Substitutions in a minibinder against a GrpB family protein

The starting design is a helical, 71-residue minibinder with no settled position on its target, a GrpB family protein. Every structure and effect on binding here comes from computation rather than experiment.

Target sequence: MSEEILTLVPDAEVARHRADAAFETIAAHLRAVLPVTCEIHHVGATSVPGCLGKGDLDINVRAPRADYAGAEATLAALYPRNDDNASLEDMASFEDGTCDPPLGVQLTIAGGKWDVFTAFRDALCADDVLVGEYNAIKRRFDGKDMEAYRAAKADFADYVLARAGR

Starting binder: MTKEEKLKKLEELAEELDFTDSQREHYDYMVSLVENGEAADYYFDVMIDAFEKVGEGDPDAFERLLVLFNL

Modelled complex:
Amino acid sequence: MSEEILTLVPDAEVARHRADAAFETIAAHLRAVLPVTCEIHHVGATSVPGCLGKGDLDINVRAPRADYAGAEATLAALYPRNDDNASLEDMASFEDGTCDPPLGVQLTIAGGKWDVFTAFRDALCADDVLVGEYNAIKRRFDGKDMEAYRAAKADFADYVLARAGR
Amino acid sequence: MTKEEKLKKLEELAEELDFTDSQREHYDYMVSLVENGEAADYYFDVMIDAFEKVGEGDPDAFERLLVLFNL
């Protein structure tokens, strides 16, 4: 079985600008079909200036509880589900690897217990020391096993979110 | 701790938890990645920490770990 490897893009700023442009296009399409109460956010590494990453576009759709089921149905009609999160309530994951950059979409309840994607982004955007620490982790795992990287990232993210009161 | 000692500790912690079928399936998959050499045994360290938090009154700690993998 092939092991997945973390591969950082050579120019994070070019990747960020490409993801920003793709976000504007995709967000406009999502705005037209999602309940008006849903928020559509660029999240993940390409939403944070100076943050290293794989160059993916990550979107968090934050839905009020009342509109979550409708938002989920809409996103499921647009994108394949990512089954890695099948055990979770109040969160749904979607992906489209055919997009350029590759697209990930995370649907969460606004104010719910998994409403952490924008909080993590905002913490990194507000504190370049944290971005430096995050980048150090990414550099350590560049060219290494993705699951080991995900574990280190999860530990770091838990620390960041705890500091932010989350 | 060795990989084998970490796995034994995980098994003891997991025995005390009331997993849903889906949680059990996810746990088994995560363990298999380390046992097969596809993931580093540091993965067991984060799982142990999460399960200890569940035992200490944080019932969402395992699911939070899964969410954090998606950040």

Each candidate modifies the incumbent, the best binder so far. The first is G37L+Y43R+E63Q, changing a loop, helix 3 and helix 4, none with dependable contacts. Its modelled interface is likely worse than the incumbent's. It also finds no clear placement, so contacts offer no explanation.

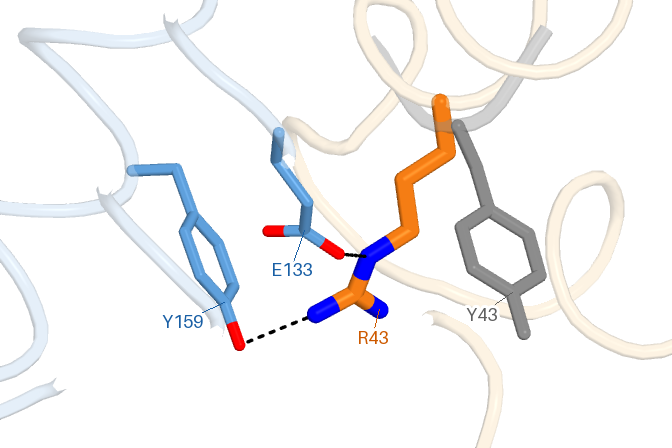
Y43R near target E133 and Y159, with the old binder laid onto the new pose, the old side chain gray, the new one orange and target residues blue. Each close-up shows one of several predicted models, with close polar atoms joined by dashes; the text goes by what most predictions agree on, which may be fewer bonds.

R64K exchanges one positive side chain for another in helix 4, where the arginine has no established partner. It is expected to lower affinity, and the docking stays uncertain.

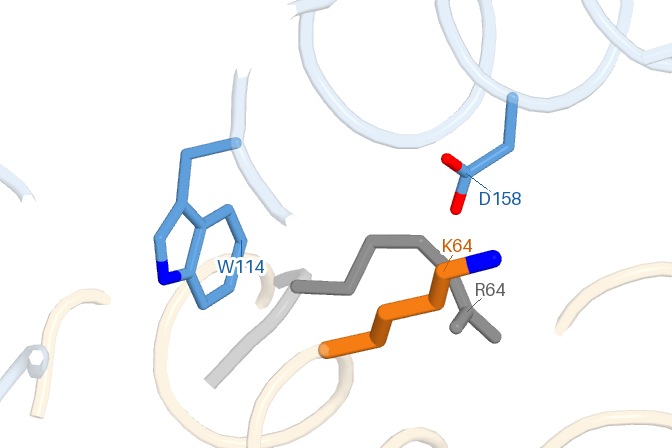
R64K near target W114 and D158.

L65V+V67F shrinks one helix 4 hydrophobe and enlarges another, neither with known contacts. Predicted binding deteriorates, again without a trustworthy pose to say why.

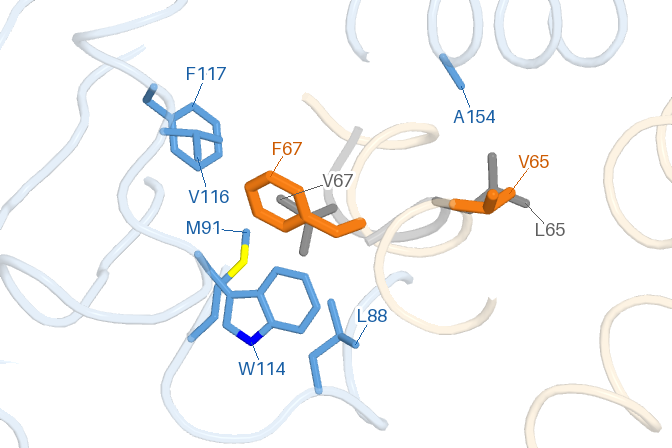
L65V+V67F near target L88, M91, W114, F117 and A154.

L66N makes a neighbouring leucine, also without a defined partner, polar. The modelled interface is likely poorer. The binder remains unplaced, and the starting design remains the incumbent.

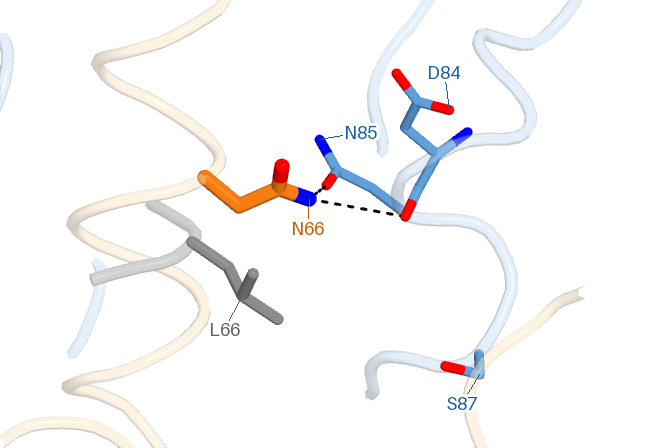
L66N near target D84, N85 and S87.

V46L+F69K alters helices 3 and 4 at two more positions lacking reliable contacts. The pair is expected to raise affinity and is kept. A definite pose emerges, with L46 against target A151 and D155, and K69 making a backbone hydrogen bond to target K153. Leucine's extra reach may help, as may a positive charge near acidic target residues, but their contributions cannot be separated.

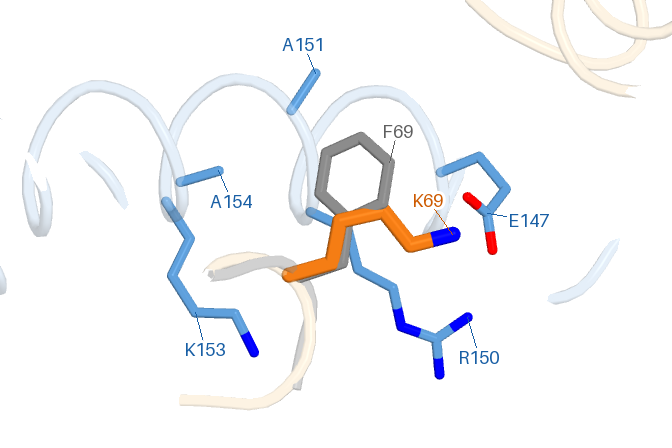
F69K near target E147, R150, A151, K153 and A154.

Next is A40D+Y42L+D60E. Loop residue A40 grazes target A148, Y42 in helix 3 grazes A148 and A151, and D60 in helix 4 lies against target K113 and W114, forming a salt bridge with the lysine. Predicted binding improves, and all three carry forward. D40 now rests on target A148 and L42 on A152, while E60 keeps the salt bridge. Closer seating against these small alanines is a plausible reason.

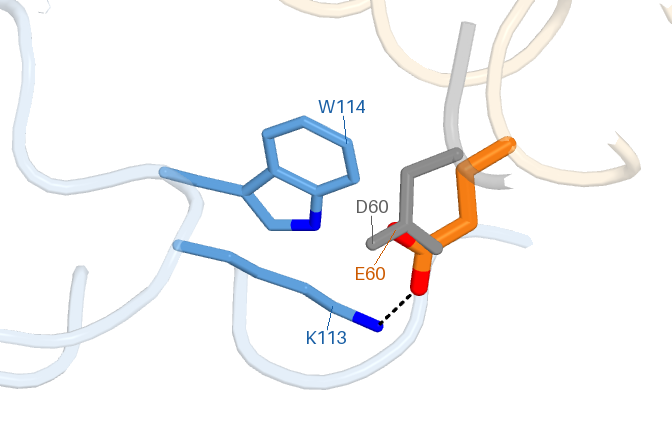
D60E near target K113 and W114.

In R64D+L71H, the outgoing arginine leans on target W114, pairs with D158 and hydrogen-bonds to the R166 backbone, while the terminal leucine nestles against target V116, F117 and F120. The modelled interface is likely far worse than the incumbent's. The pose becomes unreliable. An acid facing target D158 and a polar ring in a greasy patch could each be responsible.

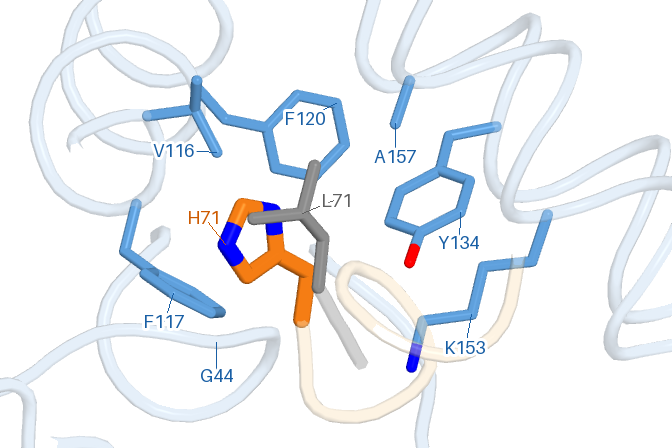
L71H near target V116, F117, F120 and K153.

E60Q+V67L neutralizes the partner of target K113 and lengthens a valine that contacts target L88, M91 and W114. This is expected to leave affinity about intact, and the incumbent stays. Q60 still touches K113 without the salt bridge, and L67 additionally reaches target F117, but binder R64 and N70 lose some packing. The gains and losses may cancel.

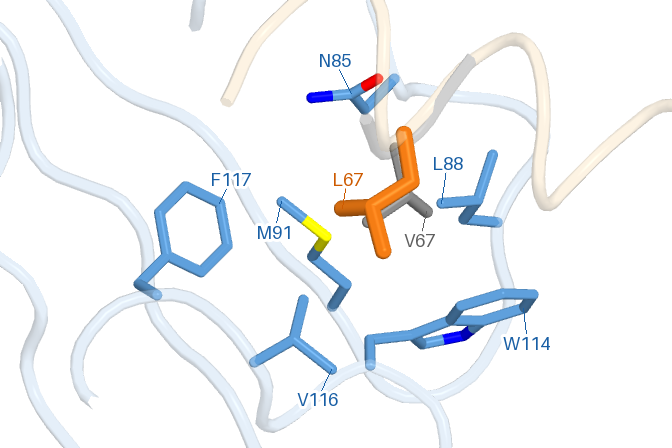
V67L near target L88, M91, W114 and F117.

E63I replaces a helix 4 glutamate lying across target L88 and W114. Predicted binding deteriorates sharply. Isoleucine retains only the W114 contact. Hydrophobic neighbours evidently do not guarantee that a hydrophobe fits; the position may need an acid, or tolerate branching near the backbone poorly.

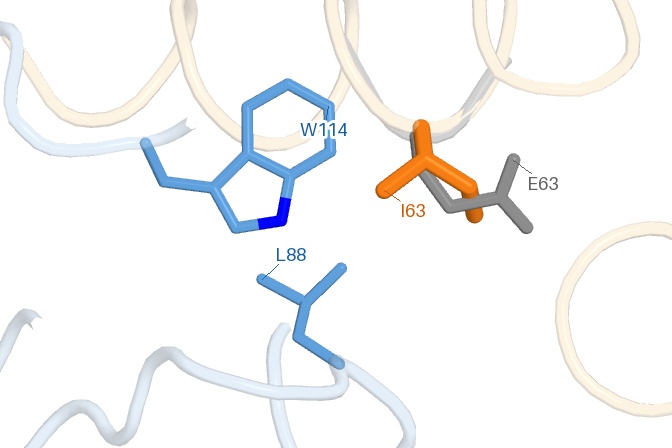
E63I near target L88 and W114.

R64T+L71K again replaces the arginine paired with target D158 and the leucine against V116, F117 and F120. The modelled interface is likely much weaker. No clear placement survives, perhaps because threonine cannot supply the salt bridge and lysine brings charge into a nonpolar site.

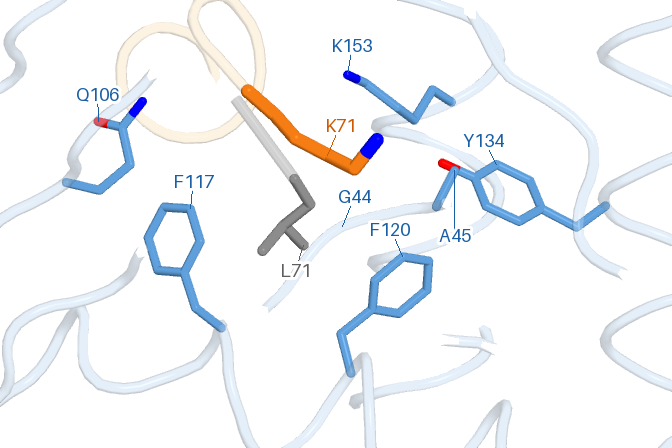
L71K near target F117, F120 and K153, with the variant laid onto the earlier design's pose.

E63D shortens the acid on target L88 and W114. It is expected to raise affinity and becomes the incumbent. D63 keeps both contacts. Elsewhere, binder Y29 meets target D145 and binder L42 meets target R140, while binder Y43 and E60 lose some packing. The benefit may come from this small resettling.

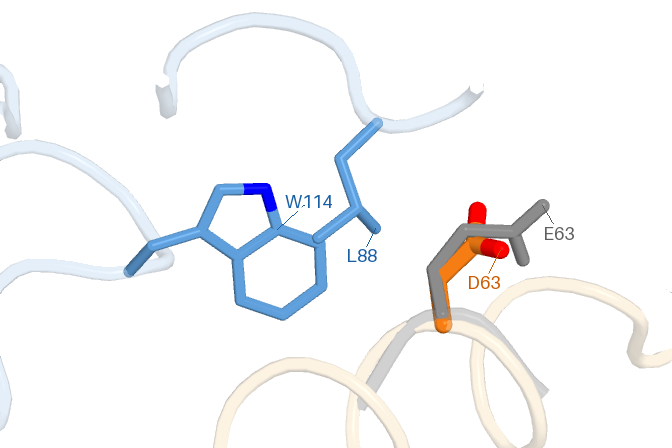
E63D near target L88 and W114.

Y43F+L46Y+L71F changes three packed side chains: Y43 on target E147 and A148, L46 on A151 and D155, and L71 in its hydrophobic patch, now with a backbone hydrogen bond to target K153. Predicted binding falls steeply. The binder loses its defined position, possibly because rings are too bulky where the leucines sat.

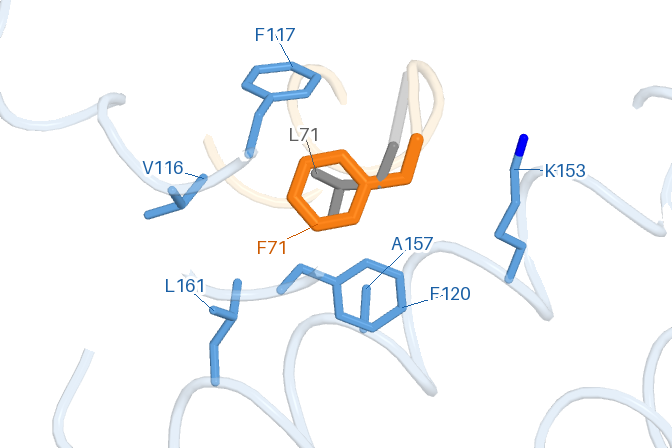
L71F near target V116, F117, F120 and L161.

L65R+L71Y replaces a leucine that only brushes target A154, along with the terminal leucine in that same patch. The modelled interface is likely far worse than the incumbent's. With the docking uncertain, crowding at position 71 is only a guess.

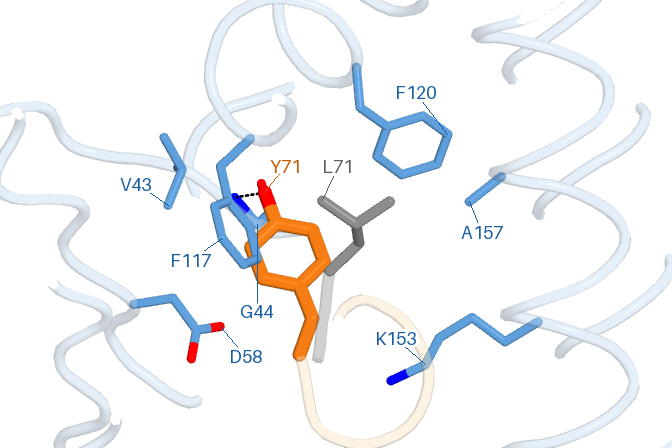
L71Y near target G44, F117, F120 and K153.

E25Q+N70M+L71Y combines that tyrosine with two other substitutions. E25 in helix 2 contacts target M1 and sits near the like-charged D84, while N70 hydrogen-bonds to target N85 and touches M91, Q106 and F117. The set is expected to lower affinity greatly. Here a pose persists: Q25 only skims its neighbours, M70 loses the hydrogen bond, and Y71 trades target V116 for G44 while bonding to the F117 and R121 backbones. The new bonds apparently cannot make up for what is lost.

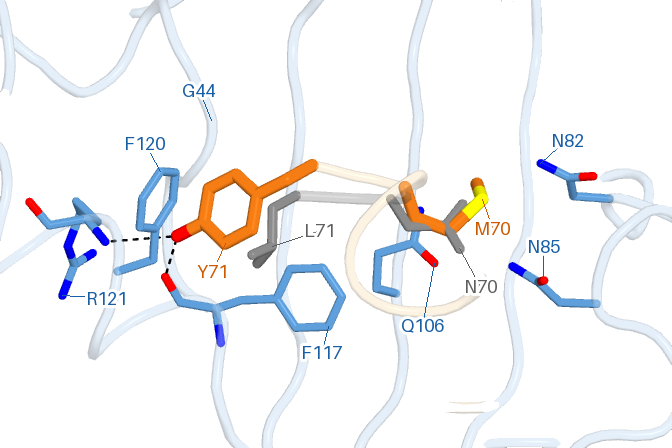
N70M+L71Y near target G44, N85, Q106, F117, F120 and R121.

E60L removes the acid that pairs with target K113 and touches W114. Predicted binding deteriorates. Leucine keeps only the tryptophan contact. Since glutamine was tolerated alongside V67L, losing polarity or all contact with K113 may matter more than losing charge.

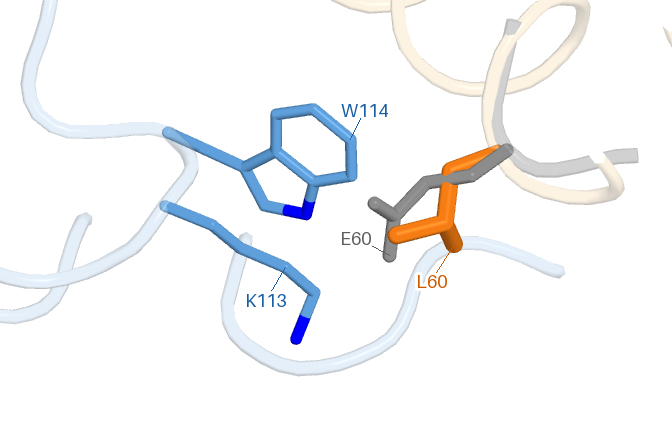
E60L near target K113 and W114.

D63E+L65Q restores the longer acid over target L88 and W114 and replaces the leucine brushing target A154. The modelled interface is likely far better than the incumbent's, and both are kept. The pose shifts: E63 gains a salt bridge with target K113, and binder S22 hydrogen-bonds to target D145. Binder E25 moves away from target D84, though it now lies near another acid, D145. This candidate differs from the incumbent that preceded E63D only by L65Q, which points to the glutamine. Yet Q65 merely skims target A151, A154 and D155, so it may act by permitting the new seating.

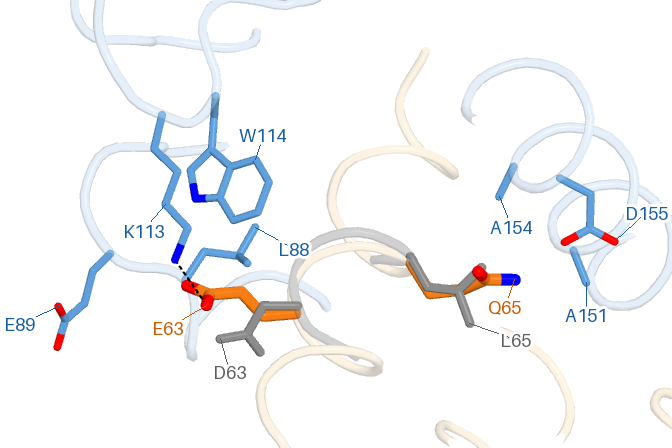
D63E+L65Q near target L88, K113, W114, A151, A154 and D155.

L7I changes a helix 1 residue with no lasting target contact. It is expected to leave affinity essentially unchanged and is not kept. Isoleucine likewise stays clear of the interface, and contacts elsewhere change little.

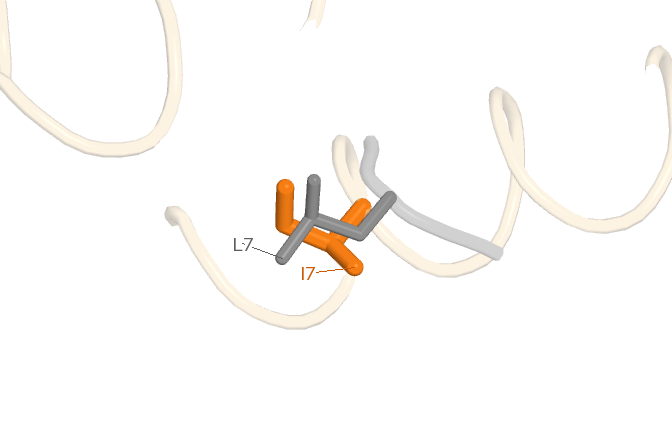
L7I, with no target residue close enough to be drawn.

The overall best carries A40D+Y42L+V46L+D60E+L65Q+F69K. It has a confidently modelled interface and is predicted to bind far better than the starting design.

Final binder: MTKEEKLKKLEELAEELDFTDSQREHYDYMVSLVENGEADDLYFDLMIDAFEKVGEGDPEAFERQLVLKNL

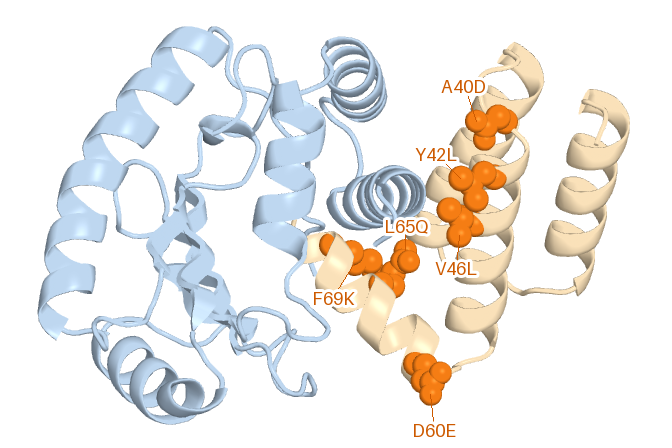
The final complex, with the target pale blue, the binder pale orange and side chains that differ from the start as orange spheres.

Against this target, the predictions favor nonpolar packing at the binder's C-terminal end, bordered by polar contacts. L66 and V67 together cover target L88, M91 and W114, and L71 sits against V116, F117 and F120. Around them, the models favor an acid at binder position 63 near target K113, arginine at 64 for D158, lysine at 69 for E147, asparagine at 70 for N85, and glutamine at 65.

Helices 2 and 3 complete the modelled interface. Binder S22 and H26 hydrogen-bond to target D145 and D155, and Y29 rests on R140 and F141. Binder D40, L42, Y43 and L46 gather around target Y159.

The predictions disfavor isoleucine at binder position 63 and leucine at 60, each tested alone, and every replacement of R64 fared worse. They also argue against rings or charges at 71: every such candidate fared far worse, although each carried other substitutions that may share the blame.